Client: The target is the bacterial ribonuclease VapC: MILLDTNVLSALMRDTPDPAVVEWLDNQPAESIWTTSVTVFEIRIGIELLTPSRRRKRLDEIFSQLLDEDLDGRVQSFDLTAALAAGTIAATQQRIGRAVEIRDVQIAGIAASRHATLATRNTRHFDESGVDLVNPWD

The starting binder is a nanobody, numbered sequentially along its chain: QLQLVESGGGLVQAGGSMRLSCAASGSIENKVMGWHRQAPGKQRELVAAIFNGATYYDDSVKGRFTISRDNTKNTVYLQMNSLKVEDTAVYYCARLKIINFGALYWGQGTQVTVSS

Backbone model:
Amino acid sequence: MILLDTNVLSALMRDTPDPAVVEWLDNQPAESIWTTSVTVFEIRIGIELLTPSRRRKRLDEIFSQLLDEDLDGRVQSFDLTAALAAGTIAATQQRIGRAVEIRDVQIAGIAASRHATLATRNTRHFDESGVDLVNPWD
Amino acid sequence: QLQLVESGGGLVQAGGSMRLSCAASGSIENKVMGWHRQAPGKQRELVAAIFNGATYYDDSVKGRFTISRDNTKNTVYLQMNSLKVEDTAVYYCARLKIINFGALYWGQGTQVTVSS
């Protein structure tokens, strides 16, 4: 199981999908590719903040296609086991003096609770989380 | 699911040109559309894809084939120039995934035969 972070999924939503991400995904089993409800939430906020426009409508349609057809509804929820894991990660990072971004910790909690690999461009955001990481741009 | 109907195939001499059309039963706007082909005894392979204004071509057809679309007619086109015998295949219009241009579904196909 591989979870796509927000920056990876957003790169597919460009007018020309990012070639590095597309090439990396072509080498993965399609059924192993998921995202998280936290990423869905983040992308939905980004779309809602756009002024009504042809661009906003396009992004909304592309996002719906990605979730429903490309991923076939493969979205991991921020459930109880993810929340417990996220709480442990957040507390550990605070004790060692690291800045805690709540959504990153929630995504890490989902990844940890599913024993999943997290695909992200910002691997440094997840250092010391104990989550397996891959950067599709490397 | 869109119904996809290909047309424009047939027999053509090597070095010739042909244009394939794909009529969709509904809007193709903001959808990834493309063409696959299957030569006798071979697997289907992606030929070309179009997403909004962005295009992709397999290396074997780059510079010879041009994909285009008309959203007002819900139609996708494949202009094939400088045709070679190895371009002989059944050509399928397809609705494609964004992630890797994998086919979600295809039409019935149209035969293209290139004679030497």
């Amino acid at each position: 199981m591989i979870l796509l972070d927000t920056n990876v999924l957003s790169a597919l939503m460009r007018d020309t999908p990012d070639p590095a991400v597309v090439e990396w995904l072509d080498n993965q089993p399609a059924e192993s590719i998921w995202t998280t409800s936290v990423t869905v939430f983040e992308i939905r906020i980004g779309i809602e903040l756009l002024t009504p426009s042809r661009r906003r409508k396009r992004l909304d349609e592309i996002f719906s296609q990605l979730l429903d057809e490309d991923l076939d509804g493969r979205v991991q929820s921020f459930d109880l086991t993810a929340a417990l894991a996220a709480g442990t990660i957040a507390a550990t990072q605070q004790r060692i003096g690291r800045a805690v971004e709540i959504r990153d910790v929630q995504i890490a909690g989902i990844a940890a609770s599913r024993h999943a690999t997290l695909a992200t461009r910002n691997t440094r955001h997840f250092d010391e989380s104990g989550v397996d990481l891959v950067n599709p741009w490397d | 699911q869109l119904q996809l109907v290909e047309s424009g195939g047939g027999l053509v001499q090597a070095g010739g040109s042909m244009r394939l059309s794909c009529a969709a039963s509904g809007s193709i706007e903001n959808k990834v559309m493309g063409w696959h082909r299957q030569a006798p005894g071979k697997q289907r392979e992606l030929v070309a894809a179009i997403f909004n204004g962005a295009t992709y071509y397999d290396d074997s057809v780059k510079g010879r084939f041009t994909i285009s679309r008309d959203n007002t007619k819900n139609t996708v086109y494949l202009q094939m120039n400088s045709l070679k015998v190895e371009d002989t295949a059944v050509y399928y219009c397809a609705r494609l995934k964004i992630i890797n241009f994998g086919a979600l579904y295809w039409g019935q196909g149209t035969q293209v035969t290139v004679s030497s």

Where does it sit?

Consultant: On a mostly helical surface, where the target's nonpolar Leu12, Pro17, Leu25, Ile62 and Leu66 lie among the acidic Asp15, Asp26, Glu61, Glu69 and Asp70. All structures and binding outcomes here are computed, not measured.

Client: What happens with F51M in CDR2 and I98L in CDR3?

Consultant: The pair is expected to hurt. The binder's Phe51 rests against target Pro17 and Ile62, whereas methionine keeps only Pro17. Leu98 preserves the backbone hydrogen bond to target Asp70 but loses contact with Gln65. Either loss could matter, and the starting design remains the incumbent.

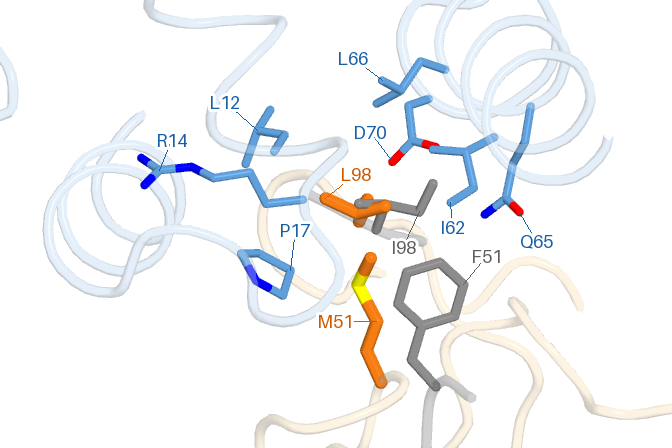
F51M and I98L, with old side chains gray, new ones orange and target residues, including Pro17, Ile62 and Gln65, blue. Throughout, dashed lines are the polar contacts of just the one model drawn; the description keeps to bonds found in a majority of the models.

Client: And R95Y in CDR3?

Consultant: The predicted effect is strongly negative. The binder's Arg95 forms a salt bridge with target Glu69 and a hydrogen bond with Gln65. With tyrosine, the nanobody cannot be placed reliably, which suggests that the charge pair helps anchor it.

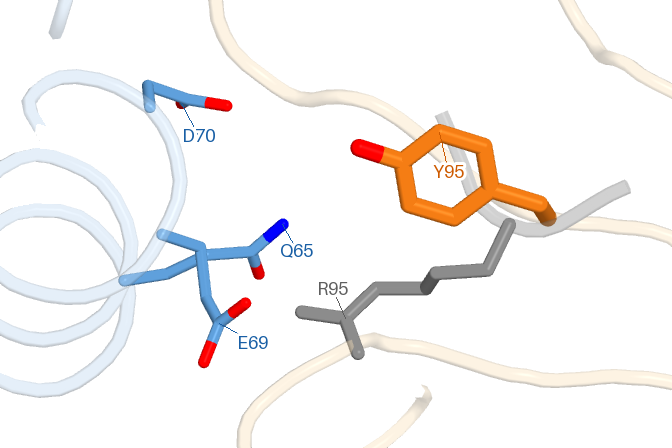
R95Y beside target Gln65, Glu69 and Asp70.

Client: What about E29Y in CDR1?

Consultant: It is expected to hurt. The binder's Glu29 only grazes target Glu61, yet the tyrosine design has no dependable binding geometry. That faint contact does not explain the result.

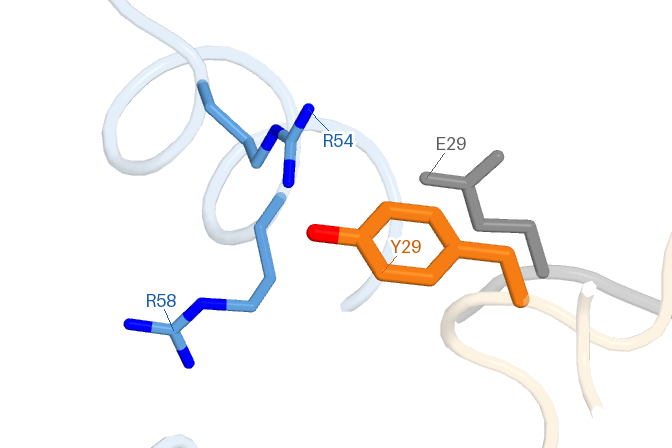
E29Y near target Arg54 and Arg58.

Client: How does F101R in CDR3 fare?

Consultant: It is expected to help greatly. Phe101 has no stable partner, while arginine forms a salt bridge with target Asp26, so the gain plausibly comes from matching that acid. The binder's Asn30 also gains a backbone hydrogen bond to target Gln65. This design becomes the incumbent.

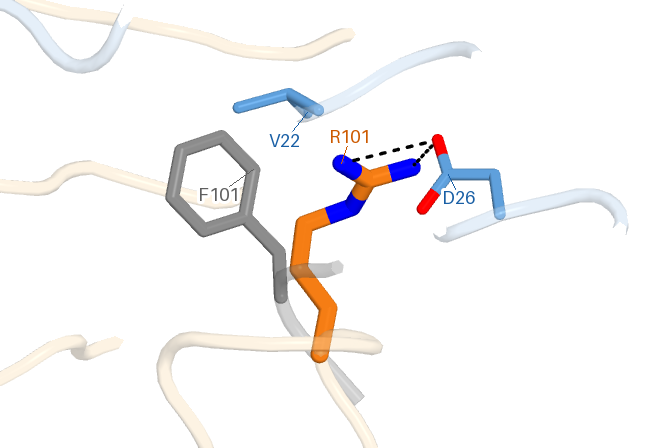
F101R with target Val22 and Asp26.

Client: What of N30D in CDR1 with A54I in CDR2?

Consultant: Their predicted effect is negative. Asp30 gains a salt bridge with target Arg58 but gives up asparagine's hydrogen bonds to Glu61 and Gln65. Ile54 settles against target Thr16 and Pro17, which alanine only brushes. An acid near Glu61 may be unwelcome, though the substitutions cannot be judged separately.

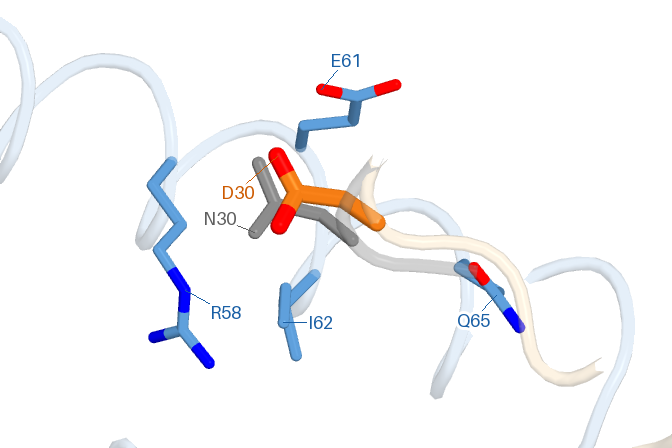
N30D among target Arg58, Glu61, Ile62 and Gln65.

Client: And N100R in CDR3?

Consultant: The predicted effect is positive. In the incumbent, Asn100 hardly reaches target Asp26 and Ala30. Arginine lies against both and hydrogen-bonds to the backbone of Gln28. Its reach seems to be the advantage, even though binder Ile99 loses target Leu71. N100R joins F101R in the incumbent.

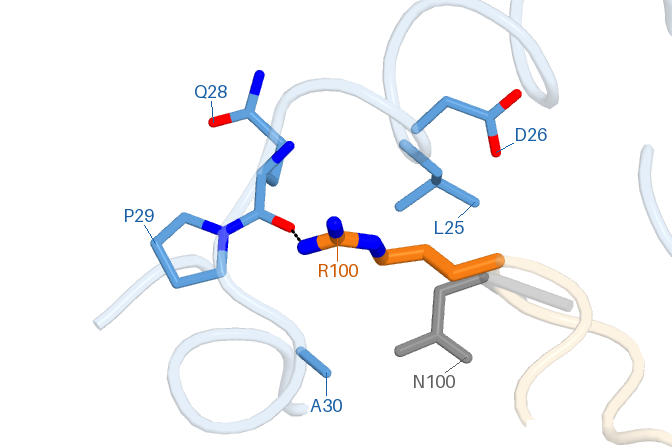
N100R with target Asp26, Gln28 and Ala30.

Client: What does K97G do in the same loop?

Consultant: It is expected to hurt badly. The binder's Lys97 lies against target Asp70, a contact that nearly vanishes with glycine. Removing a positive side chain beside an acid probably costs something, and glycine may also loosen the loop.

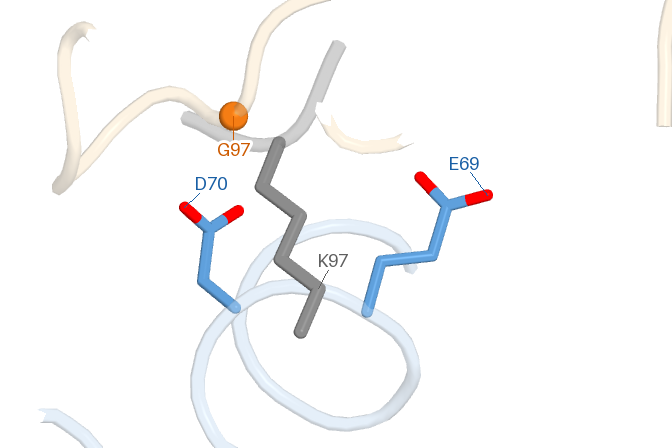
K97G beside target Glu69 and Asp70.

Client: How about V32A in CDR1 with N52L in CDR2?

Consultant: Together they are expected to help. Asn52 only skims target Asp15, Arg58 and Ile62, while leucine nestles against Pro17 and Ile62, and binder Ala54 now meets Pro17 too. Position 32 has no lasting target contact either way. Better nonpolar packing is a reasonable explanation, but neither substitution is isolated. Both enter the incumbent.

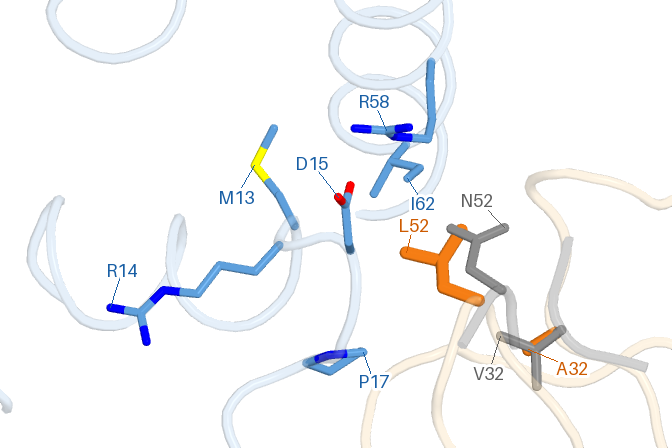
V32A and N52L, with target residues including Asp15, Pro17 and Ile62.

Client: What about A54F with K97Y?

Consultant: The predicted effect is strongly negative. Phe54 touches target Thr16 instead of Pro17, and Tyr97 still meets target Asp70, though without lysine's charge. The binder also loses Leu52's packing and a backbone hydrogen bond from Gly53 to target Asp15. A displaced CDR2, the missing charge or both could be responsible.

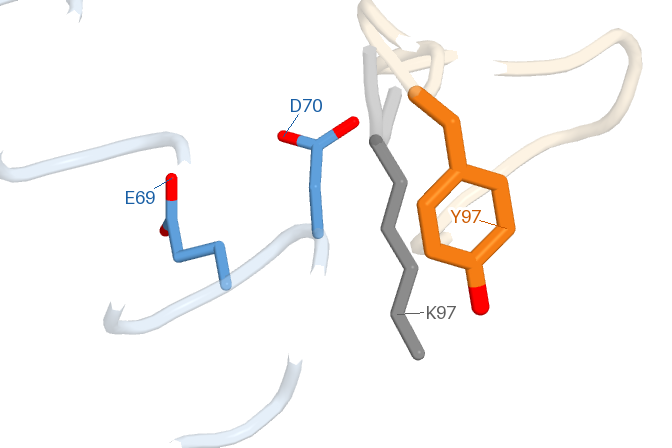
K97Y next to target Glu69 and Asp70.

Client: And I99T in CDR3?

Consultant: This substitution is expected to hurt a great deal. The binder's Ile99 sits against target Leu12, Leu25, Leu66 and Asp70. Threonine adds a hydrogen bond to Asp70 but abandons the leucines, and binder Arg100 rearranges. A polar bond apparently cannot replace that hydrophobic packing.

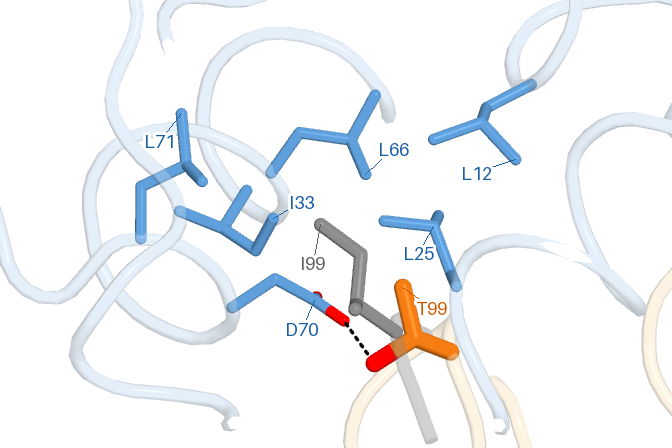
I99T among target Leu12, Leu25, Leu66 and Asp70.

Client: What does F51M do by itself?

Consultant: On this incumbent, its predicted effect is strongly negative. Methionine again keeps target Pro17 and loses Ile62, while binder Leu52 slips off Pro17. The flat, rigid ring seems to span this patch better than a flexible chain.

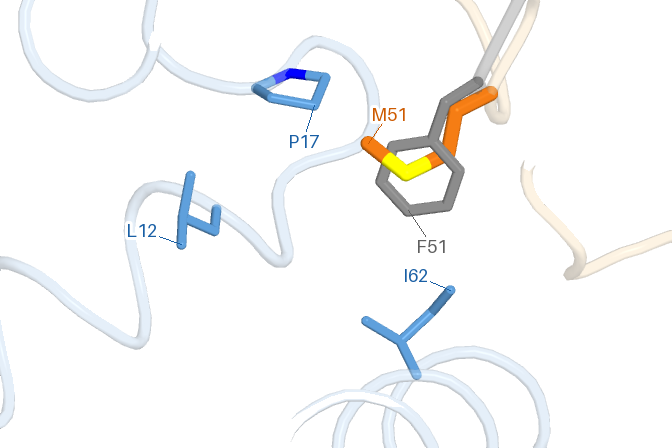
F51M with target Leu12, Pro17 and Ile62.

Client: And G53P in CDR2?

Consultant: It is expected to hurt. The binder's Gly53 bonds backbone to backbone with target Asp15. Proline touches Thr16 instead, and binder Leu52 and Ala54 lose their hold on target Pro17. Proline has no amide hydrogen and restricts the backbone, either of which could disturb this loop.

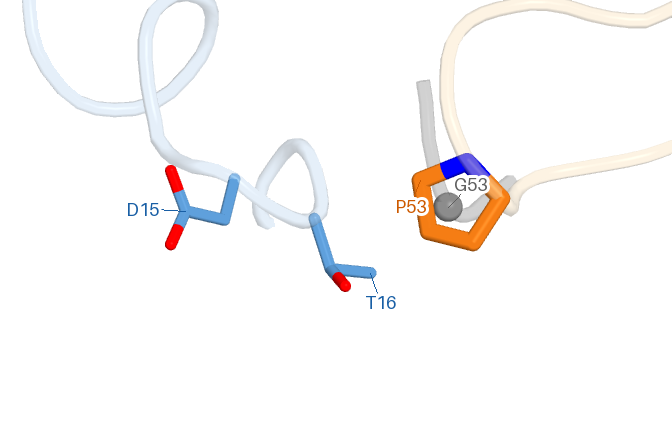
G53P beside target Asp15 and Thr16.

Client: How does L52F fare next door?

Consultant: The predicted effect is large and negative. Phenylalanine retains leucine's contacts with target Pro17 and Ile62 and adds a backbone hydrogen bond with Asp15, so its own contacts do not explain this. However, binder Phe51 loses target Ile62, binder Glu29 loses a salt bridge with target Arg54, and binder Asn30 loses its bond to target Gln65. The extra bulk may shift the interface.

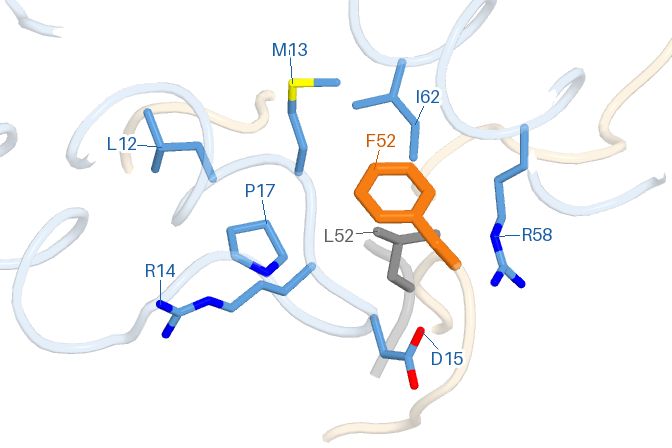
L52F near target Asp15, Pro17 and Ile62.

Client: What about F51K?

Consultant: It is expected to hurt severely. Lysine gives up the ring's contacts with target Pro17 and Ile62 and scarcely reaches Asp15. A charge appears poorly suited to this nonpolar patch, despite the nearby acid.

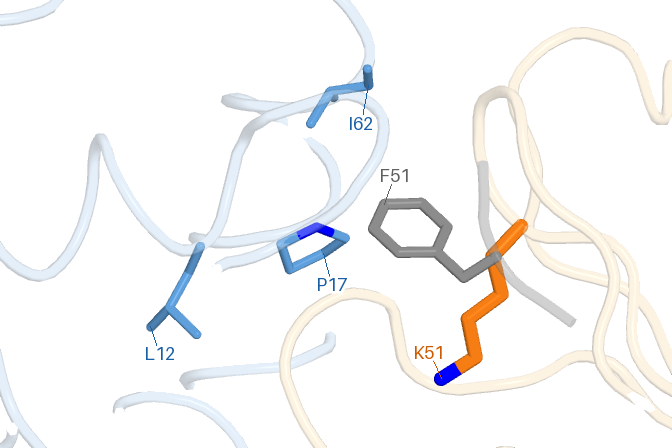
F51K with target Leu12, Pro17 and Ile62.

Client: And R101S?

Consultant: Here the predicted effect is strongly negative. Serine hydrogen-bonds to target Asp26, but arginine's salt bridge is gone, and the binder's Asn30 and Gly53 lose their backbone bonds to the target. This supports the idea that a long, positive side chain matters here.

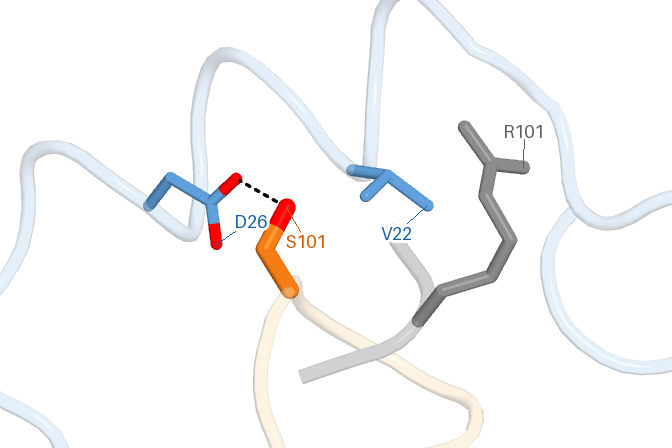
R101S near target Val22 and Asp26, with the old binder laid onto the new pose.

Client: What happens with F51L and I99F together?

Consultant: They are expected to hurt. Phe99 keeps isoleucine's contacts and extends to target Ile33 and Leu71, but Leu51 lacks the ring's contact with target Ile62, and binder Lys97 leaves target Asp70. The loss at 51 echoes the other substitutions there, while the effect of I99F alone remains unknown.

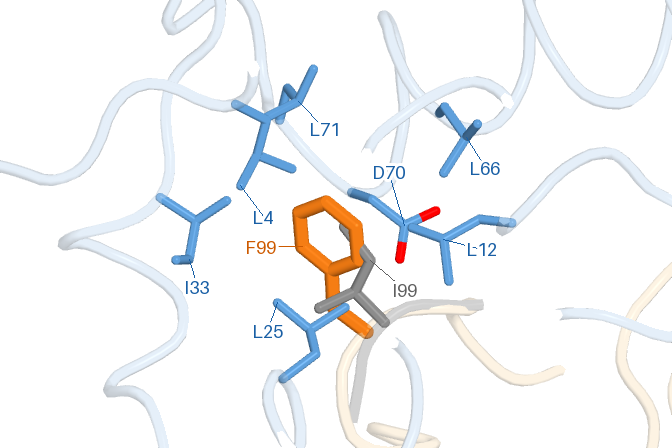
I99F among target Leu12, Leu25, Ile33, Leu66 and Leu71.

Client: And I99V?

Consultant: Its predicted effect is negative. Valine holds on to target Leu25 and Asp70 but falls short of Leu12 and Leu66. The penalty is milder than with threonine, suggesting that both size and nonpolar character count.

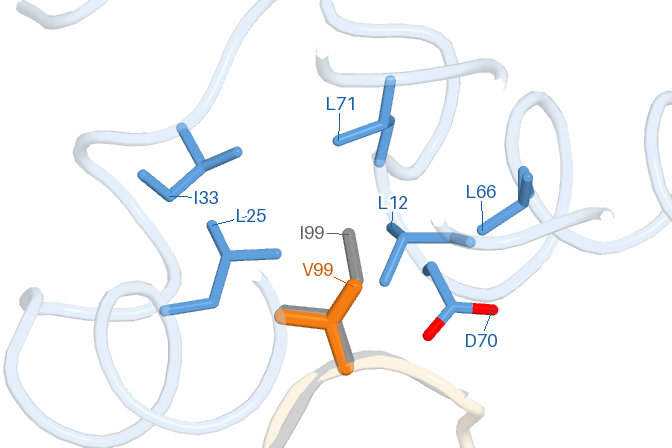
I99V with target Leu12, Leu25, Leu66 and Asp70.

Client: Which design is best overall?

Consultant: The incumbent carrying V32A, N52L, N100R and F101R, which has a confidently modelled interface and is predicted to bind far better than the start: QLQLVESGGGLVQAGGSMRLSCAASGSIENKAMGWHRQAPGKQRELVAAIFLGATYYDDSVKGRFTISRDNTKNTVYLQMNSLKVEDTAVYYCARLKIIRRGALYWGQGTQVTVSS

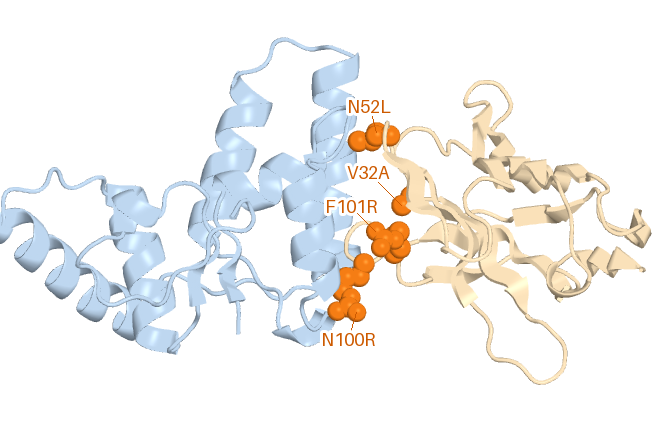
The final complex, with the target pale blue, the binder pale orange and the side chains changed by V32A, N52L, N100R and F101R as orange spheres.

Client: So what does this target want from a binder?

Consultant: The predictions favor closely fitted nonpolar side chains bordered by positive ones. In CDR2, that means an aromatic ring at 51 and leucine at 52 over target Pro17 and Ile62, with Gly53 bonding to the backbone of target Asp15. In CDR3, Ile98 and Ile99 cover the target's leucines and make backbone bonds to its Asp70. Around them, binder Arg95 faces target Glu69, Lys97 faces Asp70, and Arg100 and Arg101 meet Asp26. In CDR1, Glu29 and Asn30 supply polar links to target Arg54, Glu61 and Gln65.

They disfavor removing the positive charges of CDR3, shrinking residue 99 or making it polar, replacing the ring at 51, and putting phenylalanine at 52 or proline at 53. Extra contacts at one position can still leave predicted binding weaker when other parts of the interface lose theirs.